# Side-chain changes in a nanobody against 8-oxo-dGTP diphosphatase

The target is bacterial 8-oxo-dGTP diphosphatase: MTGTTIKAPLAVCAAVIEKEGKVLLTQRPHGKQQGGFWEFPGGKIDPGESPHQSLKRELSEELAIEIEIDSLLETVYYHYDWGSVLIIAYLCRWTAGELAHIEVADHAWATPEQFSGYHILPADQPILDRLRSRYSEKSTKMNRKREKEMSQSTS

The starting nanobody, numbered sequentially along its chain, is: QVQLQESGGGVVGPGGSLRLACAFSGRTSDNLLMAWFRQTPGEERDFVAAILLAFGSTSYGDFVEGRFTITRDNAKNTVNLQMNFLKPEDTADYYCAAIDVDPYTPVFLYWGQGTQVTVSS

This is the structural model for those sequences.
């Protein structure tokens, strides 16, 4: 009987909002745990919420913007001394609102090449790695398209 | 409503190998994260490995040190944990877990009943 009930790890959603080849990063408020570190916006999933409901609530609370989820991007299982966290990262679109710093210290739009310029939470590193791969694949496809177009125009 | 059944546990000498399998059924999708955890008596569960079915991306606990490999067998609806170079410290009950990360349904964590791995000297 005992030991058959196992507590779930803390589930957290992260929104990866893409715009013009960049992704949105937000800075944690300086008075909070890990203050000043950069992260993808989001937060804990409340009991009974879907990830979509959680992200819509969190983005409104933190930044006053509305988003929609396009697809799952990555999951991260990260172990802290106090417990374990499952981070579920979704590719998202900014659909409405004017970005405001309500529960964040700052924001930035960054390309993968710019990530090293930010003190990003260690738990978000696998998401950064996935984005580097994604943008490398996009760059490769774009270069192949340009080479094809040049070949057709010169031959 | 995901159903999980582990198999493949047993007794092996140090340096040996075992392959665990987790058969999953019920409502499943590519938005399922499959994982292995292990537990020794009196301790909390340790994360062993996970695979995200949508992309096949994997992650491992630090103590794995490249010795274990998690894979998916699409034909059999199973997730396997190949365990090589086993040490006495790997002795534990191994649990399969599943998390539905579909963006439009509430998140639920499903557990199997466990399979025992014993590495004896």
């Amino acid at each position: 009987m005992t030991g058959t009930t196992i507590k779930a790890p803390l589930a957290v959603c992260a929104a990866v909002i893409e715009k013009e080849g960049k992704v949105l990063l937000t800075q944690r408020p300086h008075g909070k745990q890990q203050g000043g570190f950069w992260e993808f916006p989001g937060g804990k999933i409340d009991p009974g919420e879907s990830p979509h409901q959680s992200l819509k609530r969190e983005l409104s609370e933190e930044l006053a913007i509305e988003i929609e989820i396009d697809s799952l991007l990555e999951t991260v299982y990260y172990h802290y001394d106090w417990g374990s966290v499952l981070i579920i990262a979704y590719l998202c679109r900014w659909t409405a609102g004017e970005l405001a710093h309500i529960e964040v210290a700052d924001h930035a739009w960054a390309t993968p090449e710019q990530f090293s310029g930010y003190h990003i939470l260690p738990a978000d590193q696998p998401i950064l790695d996935r984005l580097r791969s994604r943008y490398s694949e996009k760059s490769t496809k774009m270069n192949r398209k340009r080479e094809k177009e040049m070949s057709q125009s010169t031959s | 409503q995901v159903q999980l059944q582990e198999s493949g546990g047993g007794v092996v000498g140090p340096g040996g190998s075992l392959r665990l399998a987790c058969a999953f059924s019920g409502r499943t999708s590519d938005n399922l994260l499959m994982a292995w955890f292990r537990q020794t008596p009196g301790e909390e569960r340790d994360f062993v490995a996970a695979i995200l079915l949508a992309f096949g991306s994997t992650s491992y606990g630090d103590f794995v040190e490249g010795r274990f490999t998690i894979t998916r067998d699409n034909a059999k609806n199973t997730v396997n944990l190949q365990m090589n170079f086993l040490k006495p410290e790997d002795t534990a009950d191994y649990y399969c877990a599943a998390i539905d990360v579909d963006p439009y349904t509430p998140v639920f964590l499903y557990w199997g009943q466990g399979t025992q791995v014993t590495v004896s000297s």

All structures and effects described here come from computational prediction, and none has been measured.

## T105V+F108T+L109V

The first candidate, T105V+F108T+L109V in the binder's CDR3, is predicted to boost binding over the starting design. Valine at 105 only grazes target S50 and P51, as threonine does, and neither residue at 108 makes a lasting contact. Shortening L109 removes its packing against target A8, while binder L33 loses contact with target L86. These contacts do not explain the gain, and no single change can be credited. All three are carried forward as the baseline.

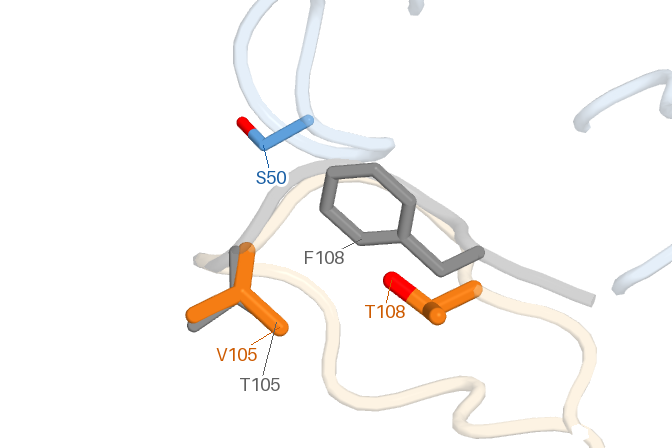
T105V and F108T are shown with target S50, with old side chains in gray, new ones in orange and target residues in blue. Here and below, any dashes link polar atoms that lie close in one sampled model; the description keeps to bonds found in a majority of the models.

## S57T

S57T, in CDR2, is predicted to be tolerated, with little effect either way. Serine and threonine both carry a hydroxyl, and both hydrogen-bond to target E74. Binder L33 also regains its contact with target L86. Preserving the hydrogen bond probably makes the two residues interchangeable here. The baseline keeps S57.

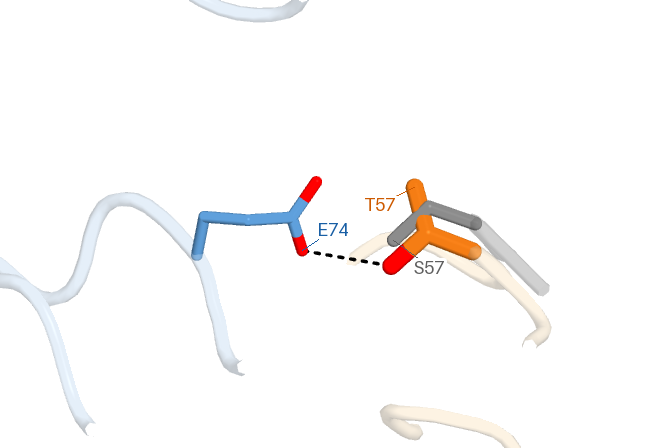
S57T is shown with target E74.

## S57K+I99D+Y104W

With S57K in CDR2 and I99D+Y104W in CDR3, predicted affinity decreases sharply. In the baseline, binder S57 hydrogen-bonds to target E74, I99 packs against target L86, and Y104 rests on target H52 while hydrogen-bonding to the backbone of target I69. The candidate cannot be placed reliably on the target, so its contacts are unknown. Putting a charged aspartate against leucine is one plausible cost, but the three changes cannot be separated. None is kept.

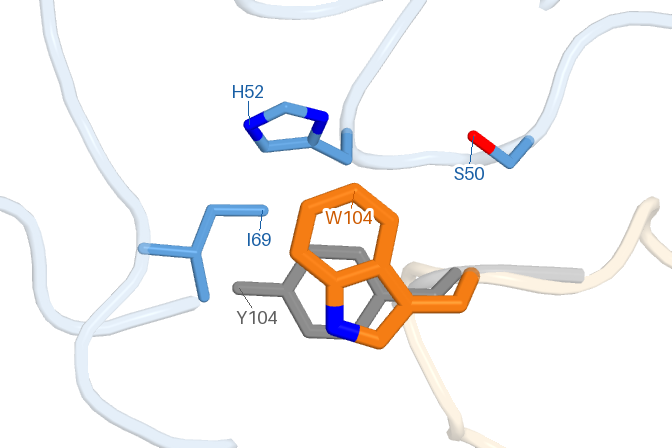
Y104W, with the variant laid onto the baseline's pose, is shown with target S50, H52 and I69.

## Y104E

The CDR3 change Y104E leaves predicted affinity about the same. Glutamate gives up the tyrosine's hydrogen bond to the backbone of target I69, but it still packs against target H52 and adds a hydrogen bond to that residue. The position seems able to do without an aromatic ring when a long side chain maintains contact with the histidine. Y104 stays in the baseline.

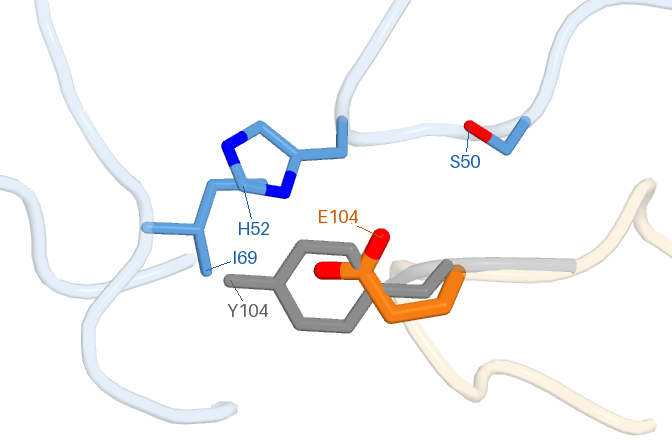
Y104E is shown with target S50, H52 and I69.

## A54L

A54L, in CDR2, is predicted to be advantageous. Alanine makes no sustained contact, whereas leucine just reaches target L72. Elsewhere in the binder, N31 now packs against L72 and L33 returns to target L86. Since the new leucine's own contact is so light, the benefit may come from settling the neighboring loops against this nonpolar part of the target. This candidate becomes the baseline.

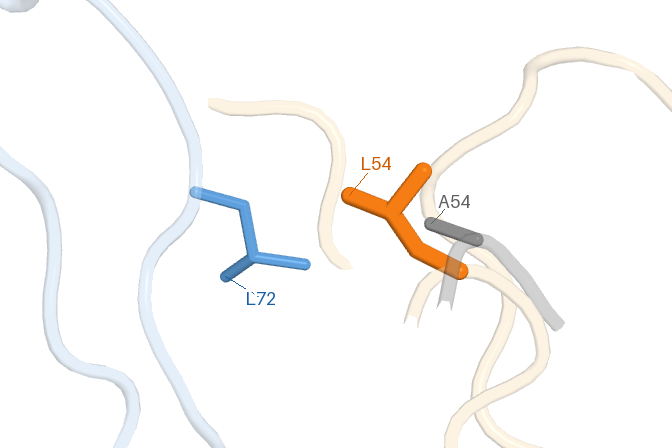
A54L is shown with target L72.

## P103D

P103D, in CDR3, is predicted to be severely damaging. The proline packs against target I69 and Y90, and its backbone hydrogen-bonds to target S50 and H52. Aspartate keeps those backbone bonds, contacts H52 and adds a hydrogen bond to Y90, but the packing on I69 and Y90 disappears. Binder Y104 also loses its bond to the I69 backbone.

The likely lesson is that an extra hydrogen bond cannot repay the cost of placing a charge where a nonpolar ring fits. Proline's rigidity may also help shape the loop. The baseline retains P103.

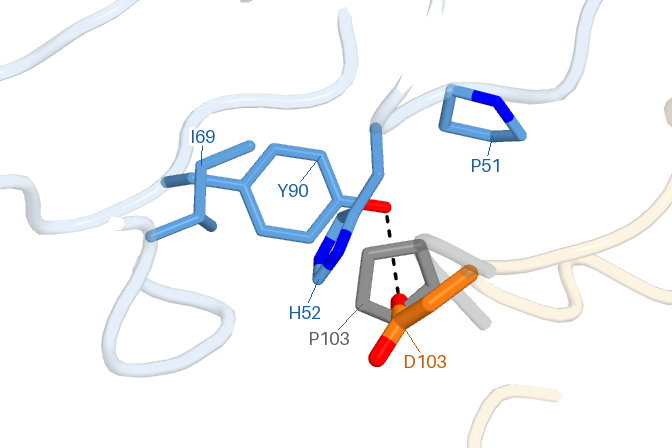
P103D is shown with target P51, H52, I69 and Y90.

## L33N

Predicted affinity decreases with L33N in CDR1. Leucine packs against target L86, while asparagine instead hydrogen-bonds to target T75 and Y77 and lies against Y77. Binder F37, A50 and P106 gain contacts with target P9, Y77 and G48, respectively, and binder N31 leaves target L72. The added contacts apparently fail to replace leucine's fit, perhaps because a polar amide must shed water to enter the interface. The change is discarded.

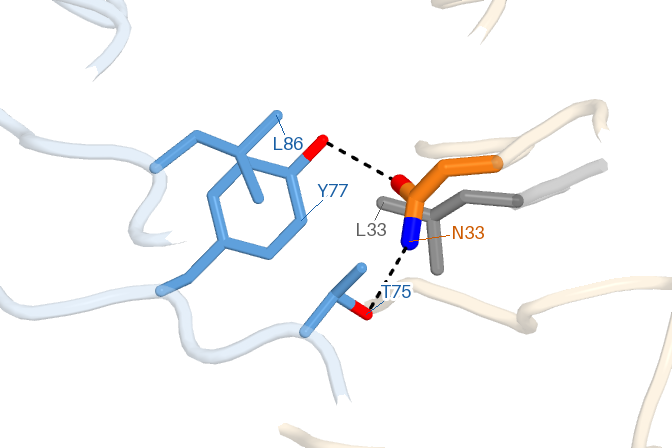
L33N is shown with target T75, Y77 and L86.

## L54P

L54P is predicted to be tolerated in CDR2, with no clear gain or loss. Proline brushes target L72 just as leucine does, while binder L33 picks up target T75 and binder F55 picks up L72. Two very differently shaped residues thus serve equally well, suggesting that modest nonpolar bulk beyond alanine matters more than an exact fit. L54 remains in the baseline.

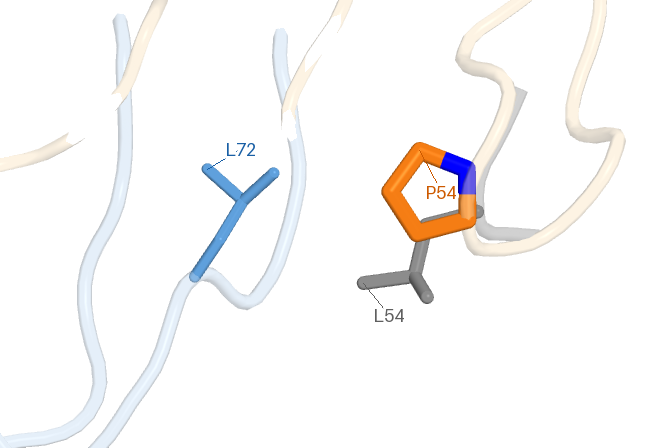
L54P is shown with target L72.

## L52Y+L54H+Y110P

Combining L52Y+L54H in CDR2 with Y110P in CDR3 is predicted to diminish binding greatly. Binder L52 lies across target L72, E74 and T75, but tyrosine keeps only the L72 contact. Histidine at 54 loses the light touch on L72, and neither residue at 110 engages the target steadily.

The pose shifts, and binder N31, L33 and F55 lose target L72, L86 and L73, respectively. New contacts from binder L33 to target T75 and binder P106 to target G48 do not compensate. The bulkier, more polar CDR2 may fit poorly, although proline could also distort CDR3. The baseline is unchanged.

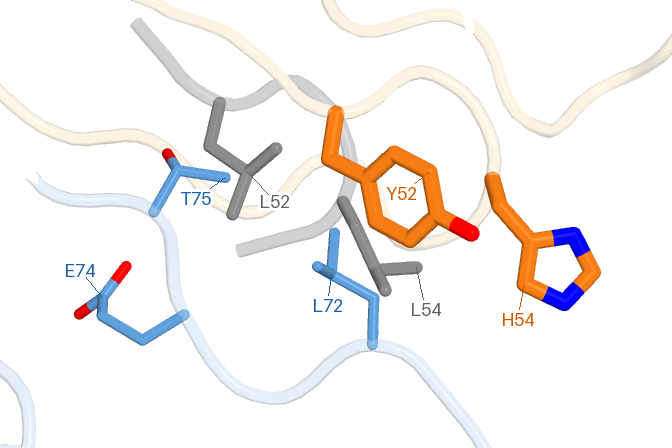
L52Y and L54H are shown with target L72, E74 and T75.

## L33F

L33F, in CDR1, is predicted to be damaging. Phenylalanine preserves leucine's packing on target L86 and extends to target T75 and Y77. Binder L54 packs more closely on target L72 and binder P106 reaches target G48, but binder N31 loses L72. Given the asparagine result, the position seems to need a suitable size as well as nonpolar character, and the ring may displace its neighbors. L33 is retained.

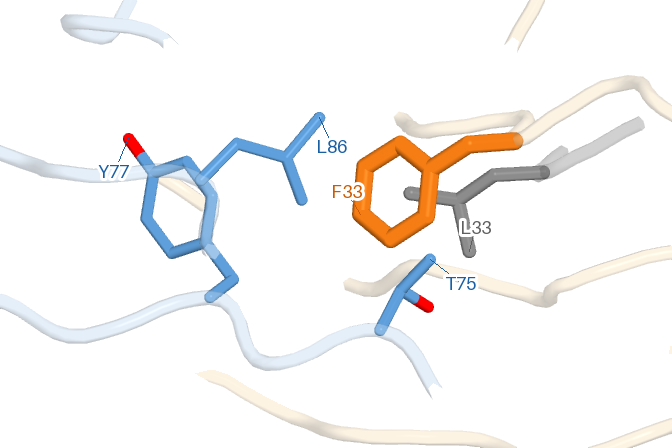
L33F is shown with target T75, Y77 and L86.

## N31D

For N31D in CDR1, predicted affinity is essentially unchanged. Asparagine packs against target L72, whereas aspartate makes only marginal contact, and binder L54 closes in on L72. The leucine may make up for the loosened contact, or that contact may contribute little. The baseline keeps N31.

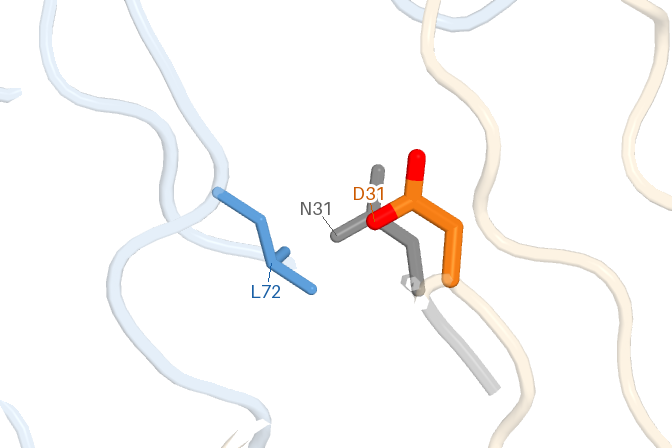
N31D is shown with target L72.

## L33Y

The CDR1 change L33Y is predicted to diminish binding. Tyrosine keeps the contact with target L86 and adds target T75. Binder L54 and F55 gain packing on target L72, and binder P106 on target G48. However, binder N31 loses L72, and binder Y104 loses its hydrogen bond to the target I69 backbone. As with phenylalanine, a large ring appears to rearrange the interface without improving it. Leucine stays.

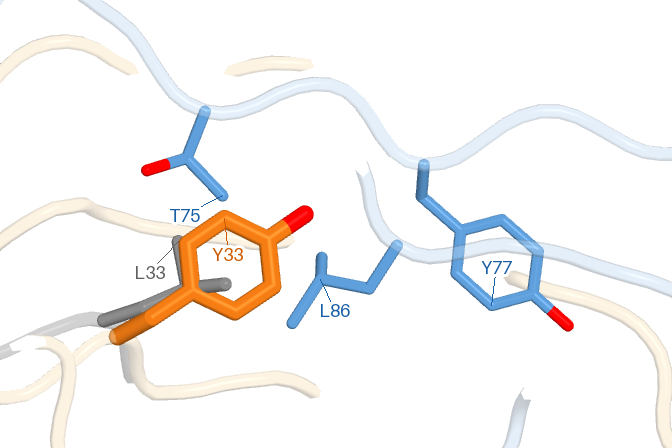
L33Y is shown with target T75, Y77 and L86.

## F55L+V101T+V107I

Predicted affinity decreases when F55L in CDR2 is joined by V101T+V107I in CDR3. Binder F55 packs against target L73 and R130, while the smaller leucine merely skims target L72 and L73. Threonine at 101 preserves valine's packing on target L72 and I88 and its backbone hydrogen bond to target Y90. Isoleucine at 107 keeps target P51 and adds I88.

Binder L33 moves from target L86 to T75, binder N31 leaves target L72, and binder Y104 loses its bond to target I69. Removing the phenyl ring or placing a hydroxyl among nonpolar residues could each be costly, but neither is tested alone. None of these changes is carried forward.

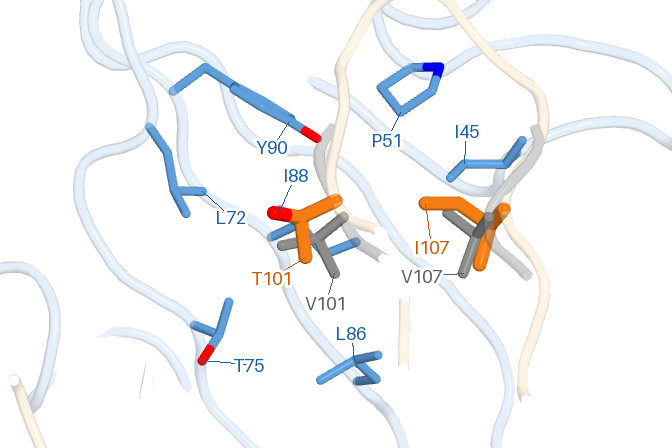
V107I and V101T are shown with target I45, P51, L72, T75, L86, I88 and Y90.

## F55D+D102L+Y104M

F55D in CDR2, together with D102L+Y104M in CDR3, is predicted to be strongly damaging. Aspartate at 55 loses the packing on target L73 and scarcely reaches target R130, despite their opposite charges. Leucine at 102, like the original aspartate, only grazes target P51 and Y90. Methionine at 104 rests on target H52 without bonding to I69.

The pose moves, separating binder L52 from target T75 and breaking the hydrogen bond from binder S57 to target E74. Since position 104 accepts glutamate, suspicion falls more on the other two changes, though it remains unproven. The baseline stands.

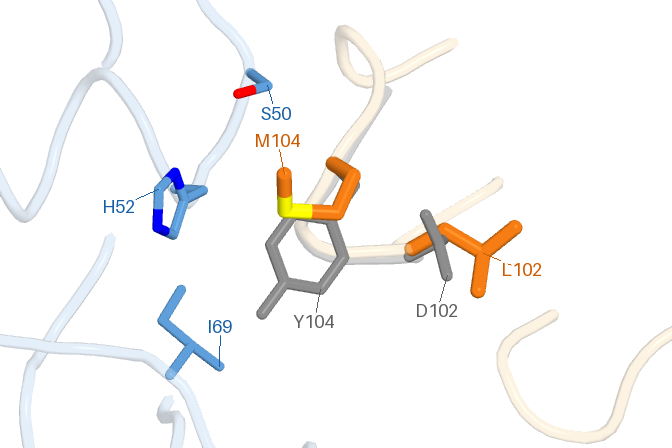
Y104M and D102L are shown with target S50, H52 and I69.

## Y104Q

Y104Q, in CDR3, is predicted to be tolerated, performing about as well as the baseline. Glutamine packs against target H52 and makes no hydrogen bond to replace the tyrosine's bond to I69. Together with the glutamate result, this suggests that the I69 bond is dispensable and that packing on H52 suffices. Y104 is kept.

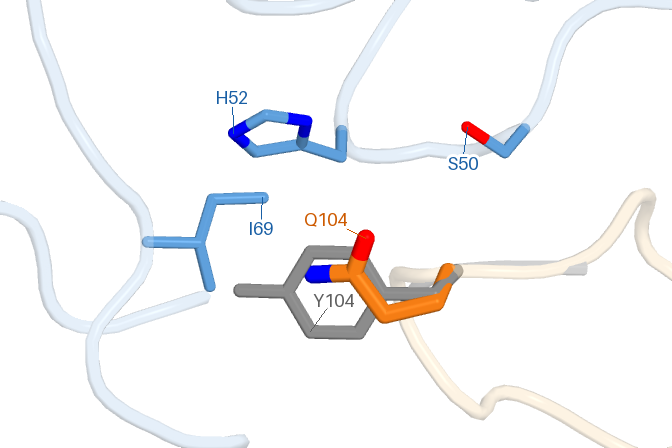
Y104Q is shown with target S50, H52 and I69.

## The final design and the target's preferences

The best design carries A54L+T105V+F108T+L109V. Its interface is confidently modelled, and its predicted affinity is far higher than that of the starting nanobody.

Its sequence is: QVQLQESGGGVVGPGGSLRLACAFSGRTSDNLLMAWFRQTPGEERDFVAAILLLFGSTSYGDFVEGRFTITRDNAKNTVNLQMNFLKPEDTADYYCAAIDVDPYVPVTVYWGQGTQVTVSS

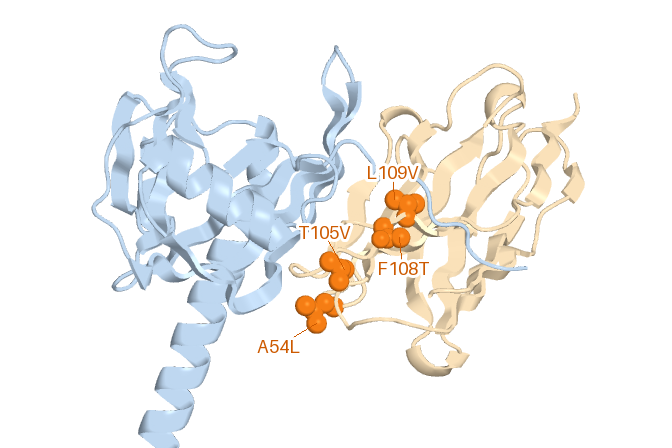
The final complex is shown with the target in pale blue, the binder in pale orange and the side chains that differ from the start as orange spheres.

The predictions favor well-fitted nonpolar side chains against the target's strands. The clearest preferences in the binder are proline at 103, against target I69 and Y90, and leucine at 33, against target L86. Leucine or proline suits position 54 beside target L72, and serine or threonine suits position 57 opposite target E74. Position 104 accepts tyrosine, glutamate or glutamine against target H52, and position 31 accepts asparagine or aspartate. V105, T108 and V109 are favored as a group.

Binder L52, F55, I99 and V101 supply further packing along target L72 to T75 and on L86, I88 and R130. Keeping them is prudent, although they are changed only in combinations. Binder framework residues F37 and F47 on target Y77, and W111 on target I6, also support the modelled interface but are untested.

The predictions argue against aspartate at binder position 103 and against asparagine or an aromatic ring at 33. In these cases, extra hydrogen bonds or broader contact do not make up for losing a nonpolar side chain that already fits.